# Shaping a minibinder against diadenosine tetraphosphate hydrolase

A histidine stands out among leucines and isoleucines on one face of this Bacteroidota diadenosine tetraphosphate hydrolase, the target of a 64-residue minibinder.

Target sequence, possibly a single domain: MITKFDTIEQLANGSPRQRHAYHTLQQHQIMEILTPFDPILAGTVPINIDIESSDLDIICAYQNGRDFQEYLKLHFSGFHQFQLKERFVHNESSVIANFVINDWPIEIFGQIKPSRTQAAVIHMYVEYNLLSIHGEQFRQHIIQLKKQGLKTEPAFAQALGIKGDPYLELLKLYPA

Starting binder: NNDDYSEEELEALFEKYKKKLIAERGPEFFEDHADFLRNLLRMAKEKGLSDEQIDKLVIKFFPQ

Modelled complex:
Amino acid sequence: MITKFDTIEQLANGSPRQRHAYHTLQQHQIMEILTPFDPILAGTVPINIDIESSDLDIICAYQNGRDFQEYLKLHFSGFHQFQLKERFVHNESSVIANFVINDWPIEIFGQIKPSRTQAAVIHMYVEYNLLSIHGEQFRQHIIQLKKQGLKTEPAFAQALGIKGDPYLELLKLYPA
Amino acid sequence: NNDDYSEEELEALFEKYKKKLIAERGPEFFEDHADFLRNLLRMAKEKGLSDEQIDKLVIKFFPQ
């Protein structure tokens, strides 16, 4: 079980962008406010493959979507470009909030299931393992593919020769 | 049945690459990544990859 990403404290000593993300989240106590919903910062920043356009993706678990939406409005509706929506993703309802702090696009994505079981977190775990196995040259290759316009999972699939839907195929690599 | 056959083939592949990873990267590296290796080989069998394709895939995922 990977627990490395249960907190954001490792970002404080990371790359300049990771440190900036850390301070941005700490300044507004974002992760602390979300504590009732088991938040996990996922995506490319925690695993150091972000690019200039990358956002901060916070994965949450809720028990009631309406209560979660009201909670997000209460705490975050005052931030720049705040948007809140509900949609059906992967045969499940999800609640999504977007806003901007310090030029960081922030997305809070919630579902009724545990945060560690959500696709974004599982993708990050698999991608972290691949980066750890390969090392710096591979990390730079992934970043180059993303700068060329590929999304993260397609970039890993192309670099590794994985055929099929990258978003589904990478999930198969996670040891449940 | 197919499940038993597939599991038996998967175990044979796993033992082959276990030995290779231990020889190349050591037993601790193998223990750290054993489950990842098993899942990679399962994915390869699901896709019907040939022995040559599986070897190339493992090399890409576990470079020396």
């Amino acid at each position: 079980m990977i627990t490395k990403f249960d907190t954001i404290e490792q970002l404080a000593n990371g790359s300049p962008r990771q440190r900036h993300a850390y301070h941005t989240l700490q300044q507004h106590q974002i992760m602390e406010i979300l504590t009732p919903f088991d938040p996990i910062l996922a995506g490319t920043v925690p695993i150091n493959i972000d690019i200039e356009s990358s956002d901060l993706d916070i994965i949450c678990a809720y028990q009631n979507g309406r209560d979660f939406q009201e909670y997000l409005k209460l705490h975050f509706s005052g931030f720049h470009q705040f948007q809140l929506k509900e949609r059906f993703v992967h045969n499940e309802s999800s609640v999504i909030a977007n806003f901007v702090i310090n030029d960081w696009p922030i997305e809070i994505f919630g579902q009724i299931k545990p945060s560690r079981t959500q696709a974004a977190v599982i993708h990050m775990y698999v991608e972290y393992n691949l980066l750890s196995i390969h090392g710096e040259q591979f990390r730079q290759h992934i970043i180059q593919l993303k700068k060329q316009g590929l999304k993260t999972e397609p970039a890993f699939a192309q670099a590794l020769g994985i055929k099929g839907d990258p978003y589904l195929e990478l999930l198969k690599l996670y040891p449940a | 049945n197919n499940d038993d056959y597939s599991e038996e083939e998967l175990e044979a592949l796993f033992e082959k690459y276990k030995k290779k990873l231990i020889a190349e990267r050591g037993p601790e590296f193998f223990e750290d990544h054993a489950d990842f290796l098993r899942n990679l080989l399962r994915m390869a069998k699901e896709k019907g990859l040939s022995d040559e394709q599986i070897d190339k895939l493992v090399i890409k995922f576990f470079p020396q």

That histidine is H134. All residues numbered above 64 belong to the target, and all mutations are in the binder. Every structure and binding effect here comes from computation, not measurement. Each round is compared with the working design, the best so far, beginning with a binder that has no reliable modelled position on the target.

## Round 1

Problem: What does D35N/E46W/P63L do to the starting binder?

Solution: Predicted affinity is lower, so the start remains the working design. Two acids leave helix 2 and a proline leaves the tail, but neither version docks convincingly, leaving no contacts to explain the difference.

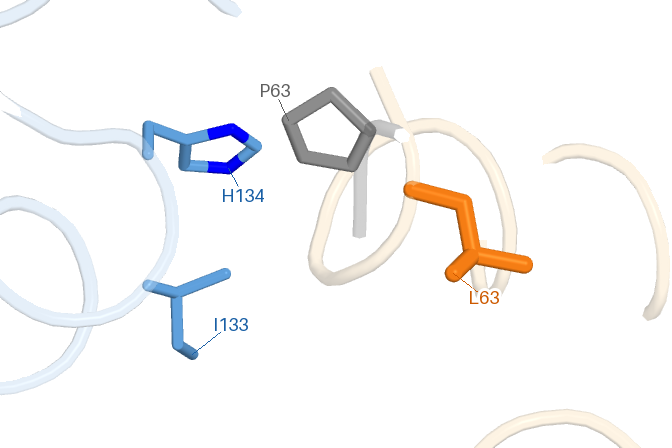
P63L is shown near target I133 and H134, with the old side chain gray, the new one orange and target residues blue. Only one of the repeated predictions is pictured each time, with dashes for its possible hydrogen bonds; the text goes by what most predictions agree on, which may be fewer bonds.

## Round 2

Problem: How does D35S fare alone?

Solution: It is predicted to boost binding greatly and is kept. The binder now has a defined position, with S35 in helix 2 against target P175. A small, neutral serine plausibly suits that nonpolar ring better than a charged aspartate.

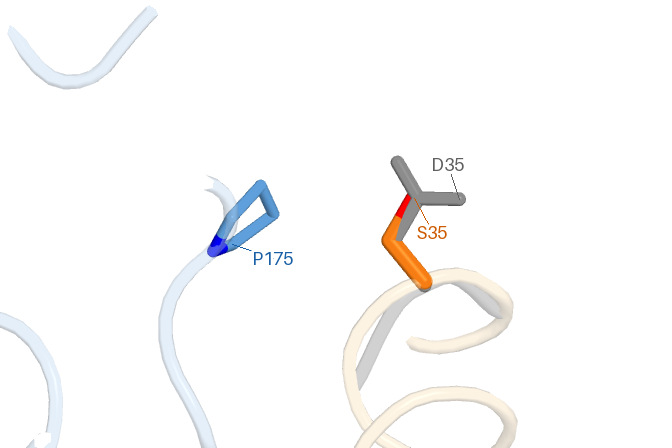
D35S is shown with target P175.

## Round 3

Problem: What follows from H33F/N39A/K60R?

Solution: Predicted affinity is higher, and all three carry forward. In helix 2, H33 touched only target I133, while F33 also reaches N129 and S132. A39 loses asparagine's hydrogen bond to the L173 backbone but still rests on that leucine. In helix 3, R60 retains lysine's contacts with H134 and L160 and adds a hydrogen bond to the L160 backbone.

Binder M43 also gains contact with target K172, while binder K47 comes near that same positive charge. Broader packing and the new bond may outweigh the costs, though no mutation can be credited alone.

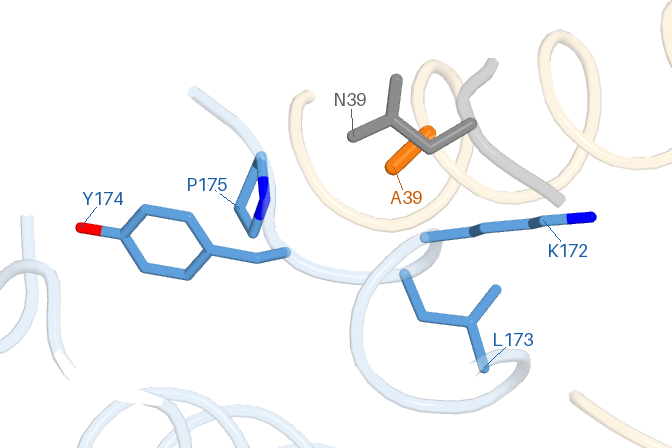
N39A is shown with target K172, L173, Y174 and P175.

## Round 4

Problem: What is the effect of M43Q/E46F/R60H?

Solution: Predicted affinity is far lower, and docking becomes uncertain. M43 lay against target K172 and L173, E46 only grazed K172, and R60 engaged H134 and L160. Glutamine may be too polar for the leucine, and histidine too short to replace arginine.

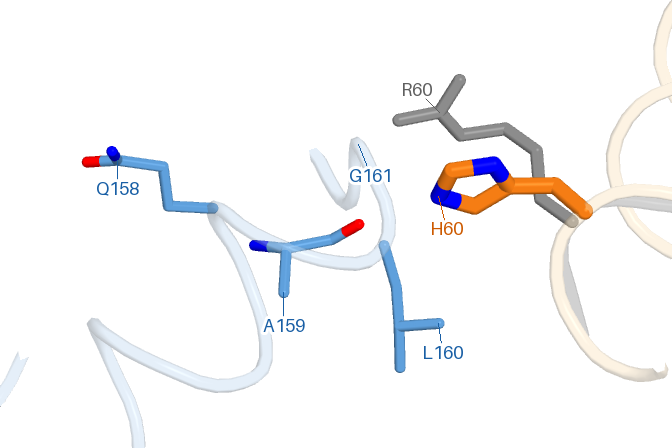
R60H is overlaid on the earlier pose, with target Q158, A159, L160 and G161.

## Round 5

Problem: What does the added hydroxyl of F29Y do?

Solution: It is predicted to diminish binding sharply, leaving no dependable pose. F29 in helix 2 presses against target I133. Isoleucine's side chain offers a hydroxyl no partner, so this spot probably prefers a wholly nonpolar ring.

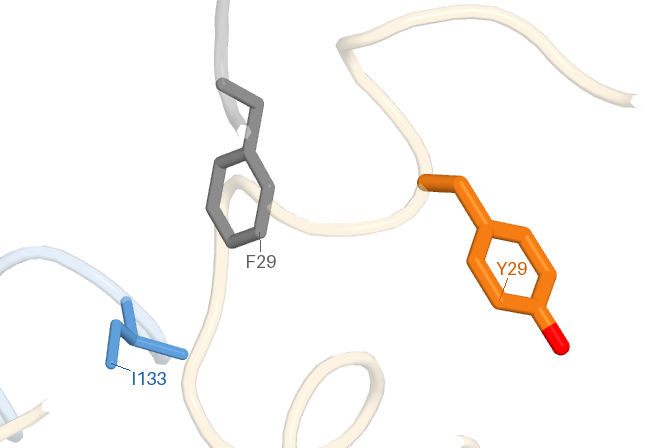
F29Y is overlaid on the earlier pose, with target I133.

## Round 6

Problem: How does M43W compare?

Solution: Predicted affinity is much lower, with no settled placement. Slim, flexible methionine fits against target K172 and L173. Tryptophan is also hydrophobic, but its broad, rigid rings may not fit the same space.

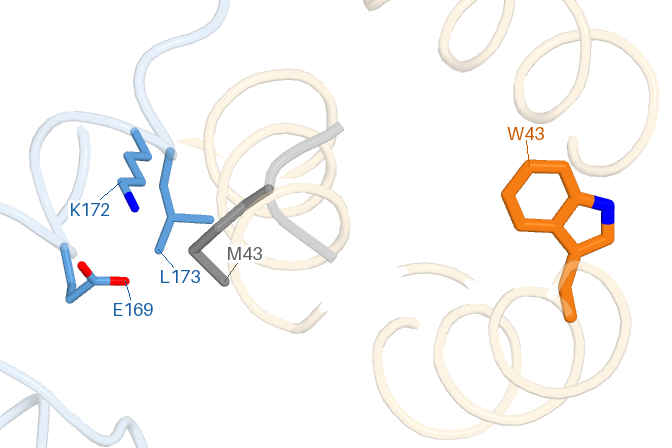
M43W is overlaid on the earlier pose, with target E169, K172 and L173.

## Round 7

Problem: What comes of E11D/Q53E/I59D?

Solution: The trio is predicted to boost binding and joins the working design. Position 11 in helix 1 and positions 53 and 59 in helix 3 make no lasting target contact before or after. The binder becomes more negative, but contacts do not explain the gain.

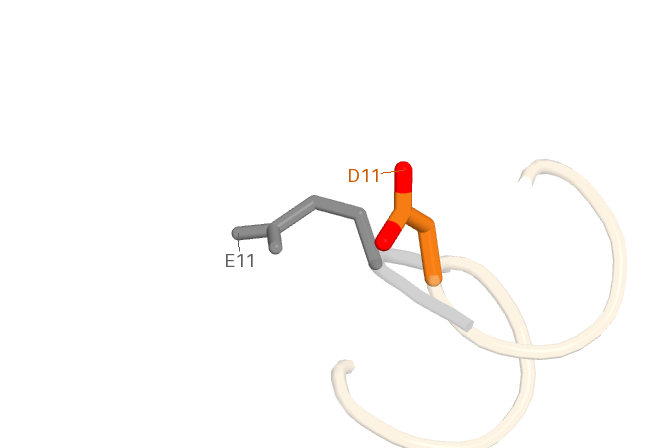
E11D is shown with no target residue close enough to draw.

## Round 8

Problem: What happens with R25N/E28A/K47D?

Solution: Predicted affinity is far lower, and the pose becomes unreliable. E28 had no persistent contact, but R25 in helix 1 hydrogen-bonded to the target's I133 backbone. K47 in helix 2 bonded to the K163 backbone and formed a salt bridge with E169. Both replacements are shorter, and aspartate would likely repel E169.

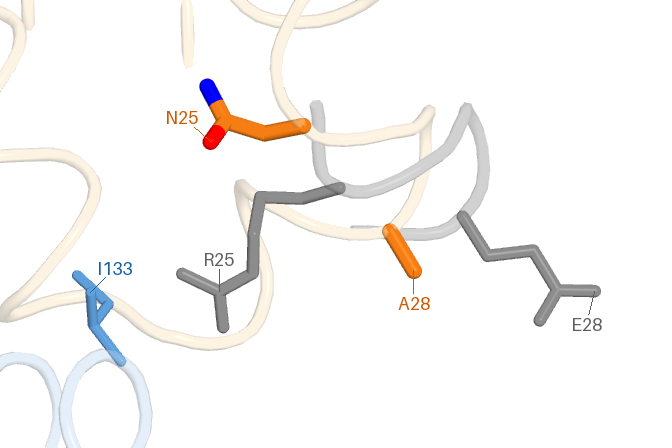
R25N and E28A are overlaid on the earlier pose, with target I133.

## Round 9

Problem: How does the binder respond to F33M/M43F/F62Y?

Solution: These mutations are predicted to diminish binding greatly, and no clear docking remains. F33 covered target N129, S132 and I133, M43 met K172 and L173, and F62 in the tail touched I133. Losing a flat ring, stiffening position 43 or bringing a hydroxyl near I133 could each contribute.

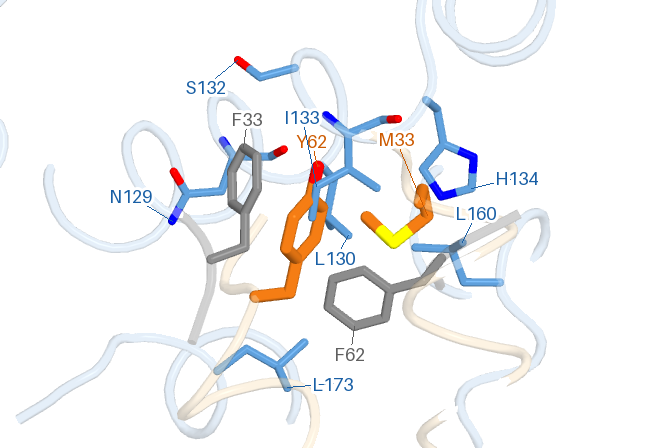
F33M and F62Y are overlaid on the earlier pose, with target N129, L130, S132, I133, H134, L160 and L173.

## Round 10

Problem: What does removing a methyl group with A39G do?

Solution: Predicted affinity is much lower. A39 sat against target L173, whereas glycine merely brushes it and K172. Binder F33 loses S132 and M43 loses K172, although E46 gains a salt bridge to K172. The methyl probably fills a small gap, and glycine may also loosen helix 2.

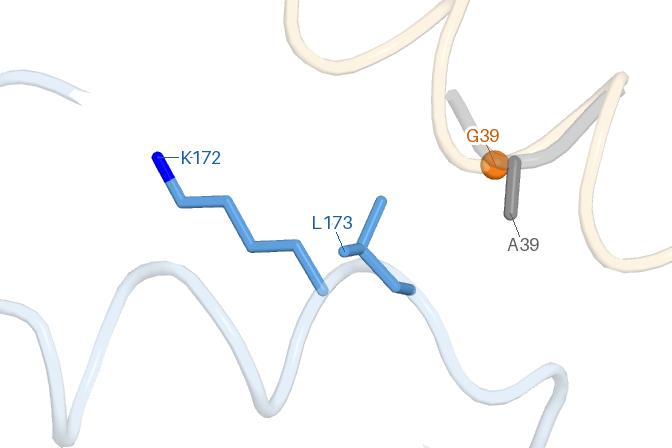
A39G is shown with target K172 and L173.

## Round 11

Problem: Where does Y5F/D32K/F36L lead?

Solution: Predicted affinity is higher, and the set is retained. Position 5, in a loop, and position 32, in helix 2, have no stable target contact either way. Nearby F36 touched target N129, L130, I133 and L173, while L36 touches only L173. Target P175 now meets binder A39 instead of S35, and F33 loses S132. Leucine may let the helix settle differently, but these contacts do not clearly explain the improvement.

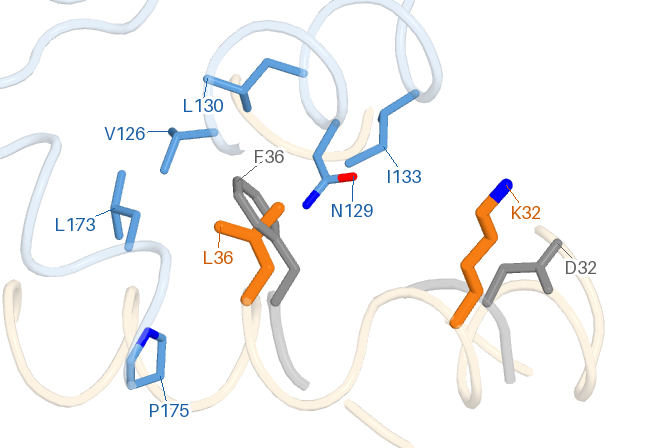
F36L and D32K are shown with target V126, N129, L130, I133, L173 and P175.

## Round 12

Problem: What results from M43V/K47R/F62I?

Solution: The combination is predicted to diminish binding heavily, leaving the binder's position unresolved. Shorter, branched side chains may miss the packing of M43 on target K172 and L173, and of F62 on I133. Arginine preserves K47's charge, though perhaps not its fit with E169 and the K163 backbone.

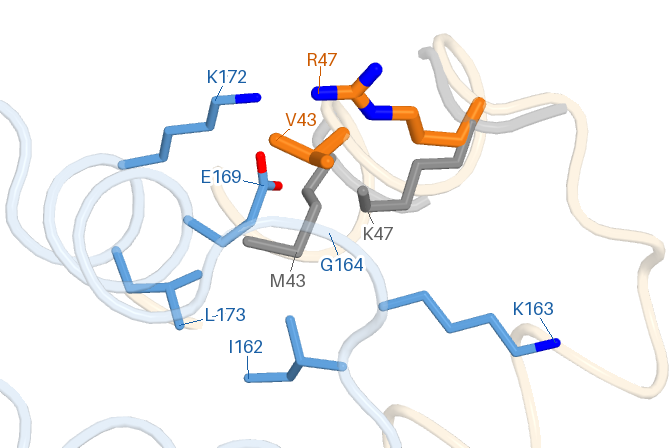
K47R and M43V are overlaid on the earlier pose, with target I162, K163, G164, E169, K172 and L173.

## Round 13

Problem: How does L36Y/A39Y/F61M play out?

Solution: Predicted affinity is far lower, and the binder docks differently. F61 in helix 3 nestled among target L130, L160, I162 and L173, with a backbone hydrogen bond to H134. M61 touches only I133.

Positions 36 and 39 leave L173, and 39 also leaves P175. Both tyrosines meet H134 and L160, with Y36 also touching L130 and hydrogen-bonding to H134. Their bulk may force a rearrangement whose new contacts cannot repay the losses.

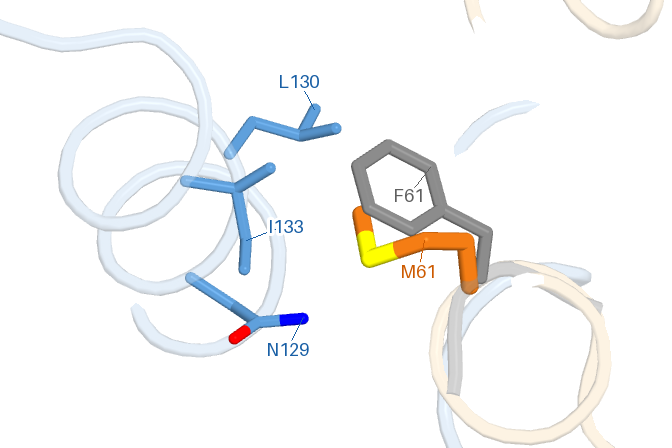
F61M is shown with target N129, L130 and I133, with the old binder laid onto the new pose.

## Round 14

Problem: What does R60I/F61L/P63D do?

Solution: It is predicted to diminish binding steeply, with no trustworthy pose. Isoleucine cannot make arginine's side-chain bond to the target's L160 backbone, and leucine may underfill F61's hydrophobic pocket. Aspartate replaces a rigid proline that rested on target H134.

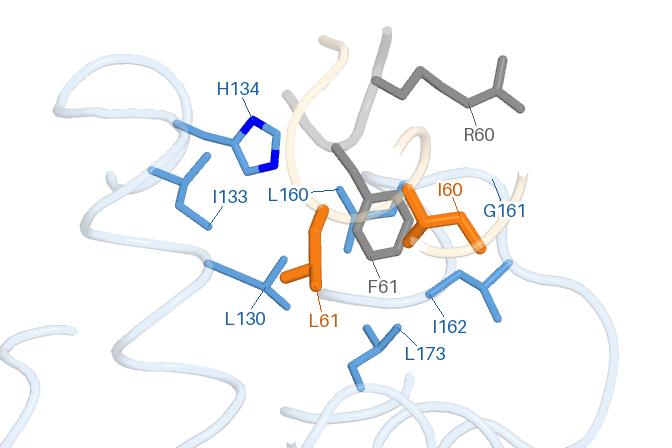
F61L and R60I are shown with target L130, I133, H134, L160, G161, I162 and L173.

## Round 15

Problem: How does R25V/F61M/P63G fare?

Solution: Predicted affinity is much lower, and placement is again doubtful. Valine's side chain cannot reproduce R25's hydrogen bond to target I133, and methionine lacks F61's broad ring. Glycine removes the proline ring beside H134 and may loosen the tail.

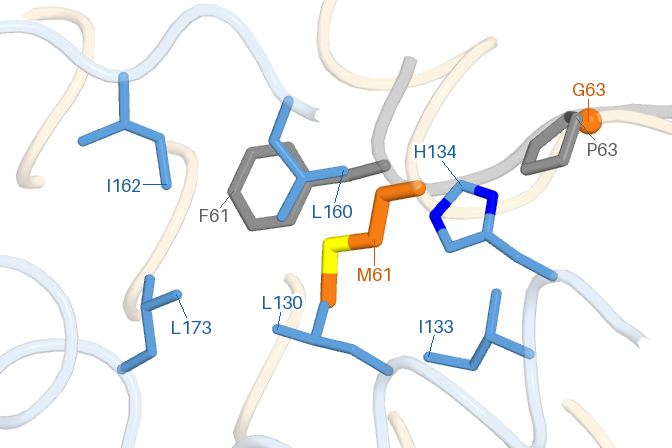
F61M and P63G are shown with target L130, I133, H134, L160, I162 and L173.

## Round 16

Problem: What follows from F33L/M43Q/F62G?

Solution: A large drop in affinity is predicted, with no firm docking. F33 and F62 both covered target I133, with F33 also touching N129. Smaller residues probably expose that surface, while glutamine again brings polarity to M43's place beside K172 and L173.

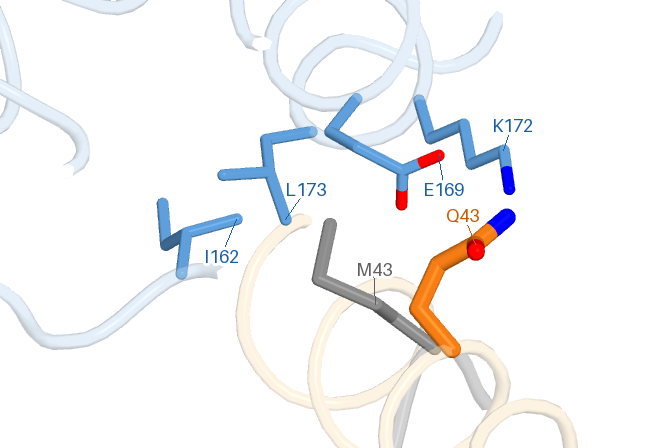
M43Q is overlaid on the earlier pose, with target I162, E169, K172 and L173.

## Round 17

Problem: What is the effect of L40R/K47L/F61H?

Solution: Predicted affinity is far lower, without a convincing pose. Arginine puts a charge where L40 in helix 2 lay against target L173, and histidine brings polarity to F61's greasy pocket. Leucine cannot form K47's salt bridge with E169. Any of these mismatches could matter.

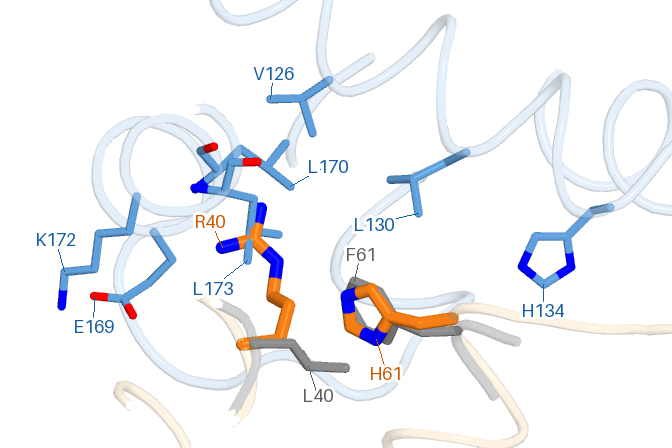
F61H and L40R are overlaid on the earlier pose, with target V126, L130, H134, E169, L170, K172 and L173.

## What the target favors

The best design comes from round 11, with far higher predicted affinity than the start and a confidently modelled interface. It combines D35S, H33F/N39A/K60R, E11D/Q53E/I59D and Y5F/D32K/F36L.

Final binder: NNDDFSEEELDALFEKYKKKLIAERGPEFFEKFASLLRALLRMAKEKGLSDEEIDKLVDRFFPQ

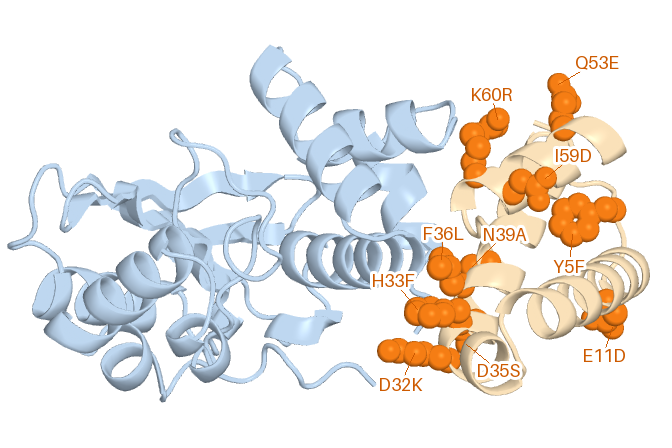
The final complex shows the target in pale blue, the binder in pale orange and side chains that differ from the start as orange spheres.

The predictions favor nonpolar cover for two target residues: binder F29, F33 and F62 on I133, and L36, A39, L40 and M43 on L173. Binder F61 fills the pocket formed by L130, L160, I162 and L173, while P63 rests on H134.

Around this core, they favor long, positive side chains: R25 and R60 for the target's I133 and L160 backbone, and K47 for E169 and the K163 backbone. The backbones of binder residues 60 and 61 hydrogen-bond to H134.

Single mutations give the firmest guidance, favoring serine over aspartate at 35 and arguing against tyrosine at 29, glycine at 39 and tryptophan at 43. Combined mutations suggest, less certainly, avoiding polar groups in the core, replacements for F61 and shorter side chains at the positive rim.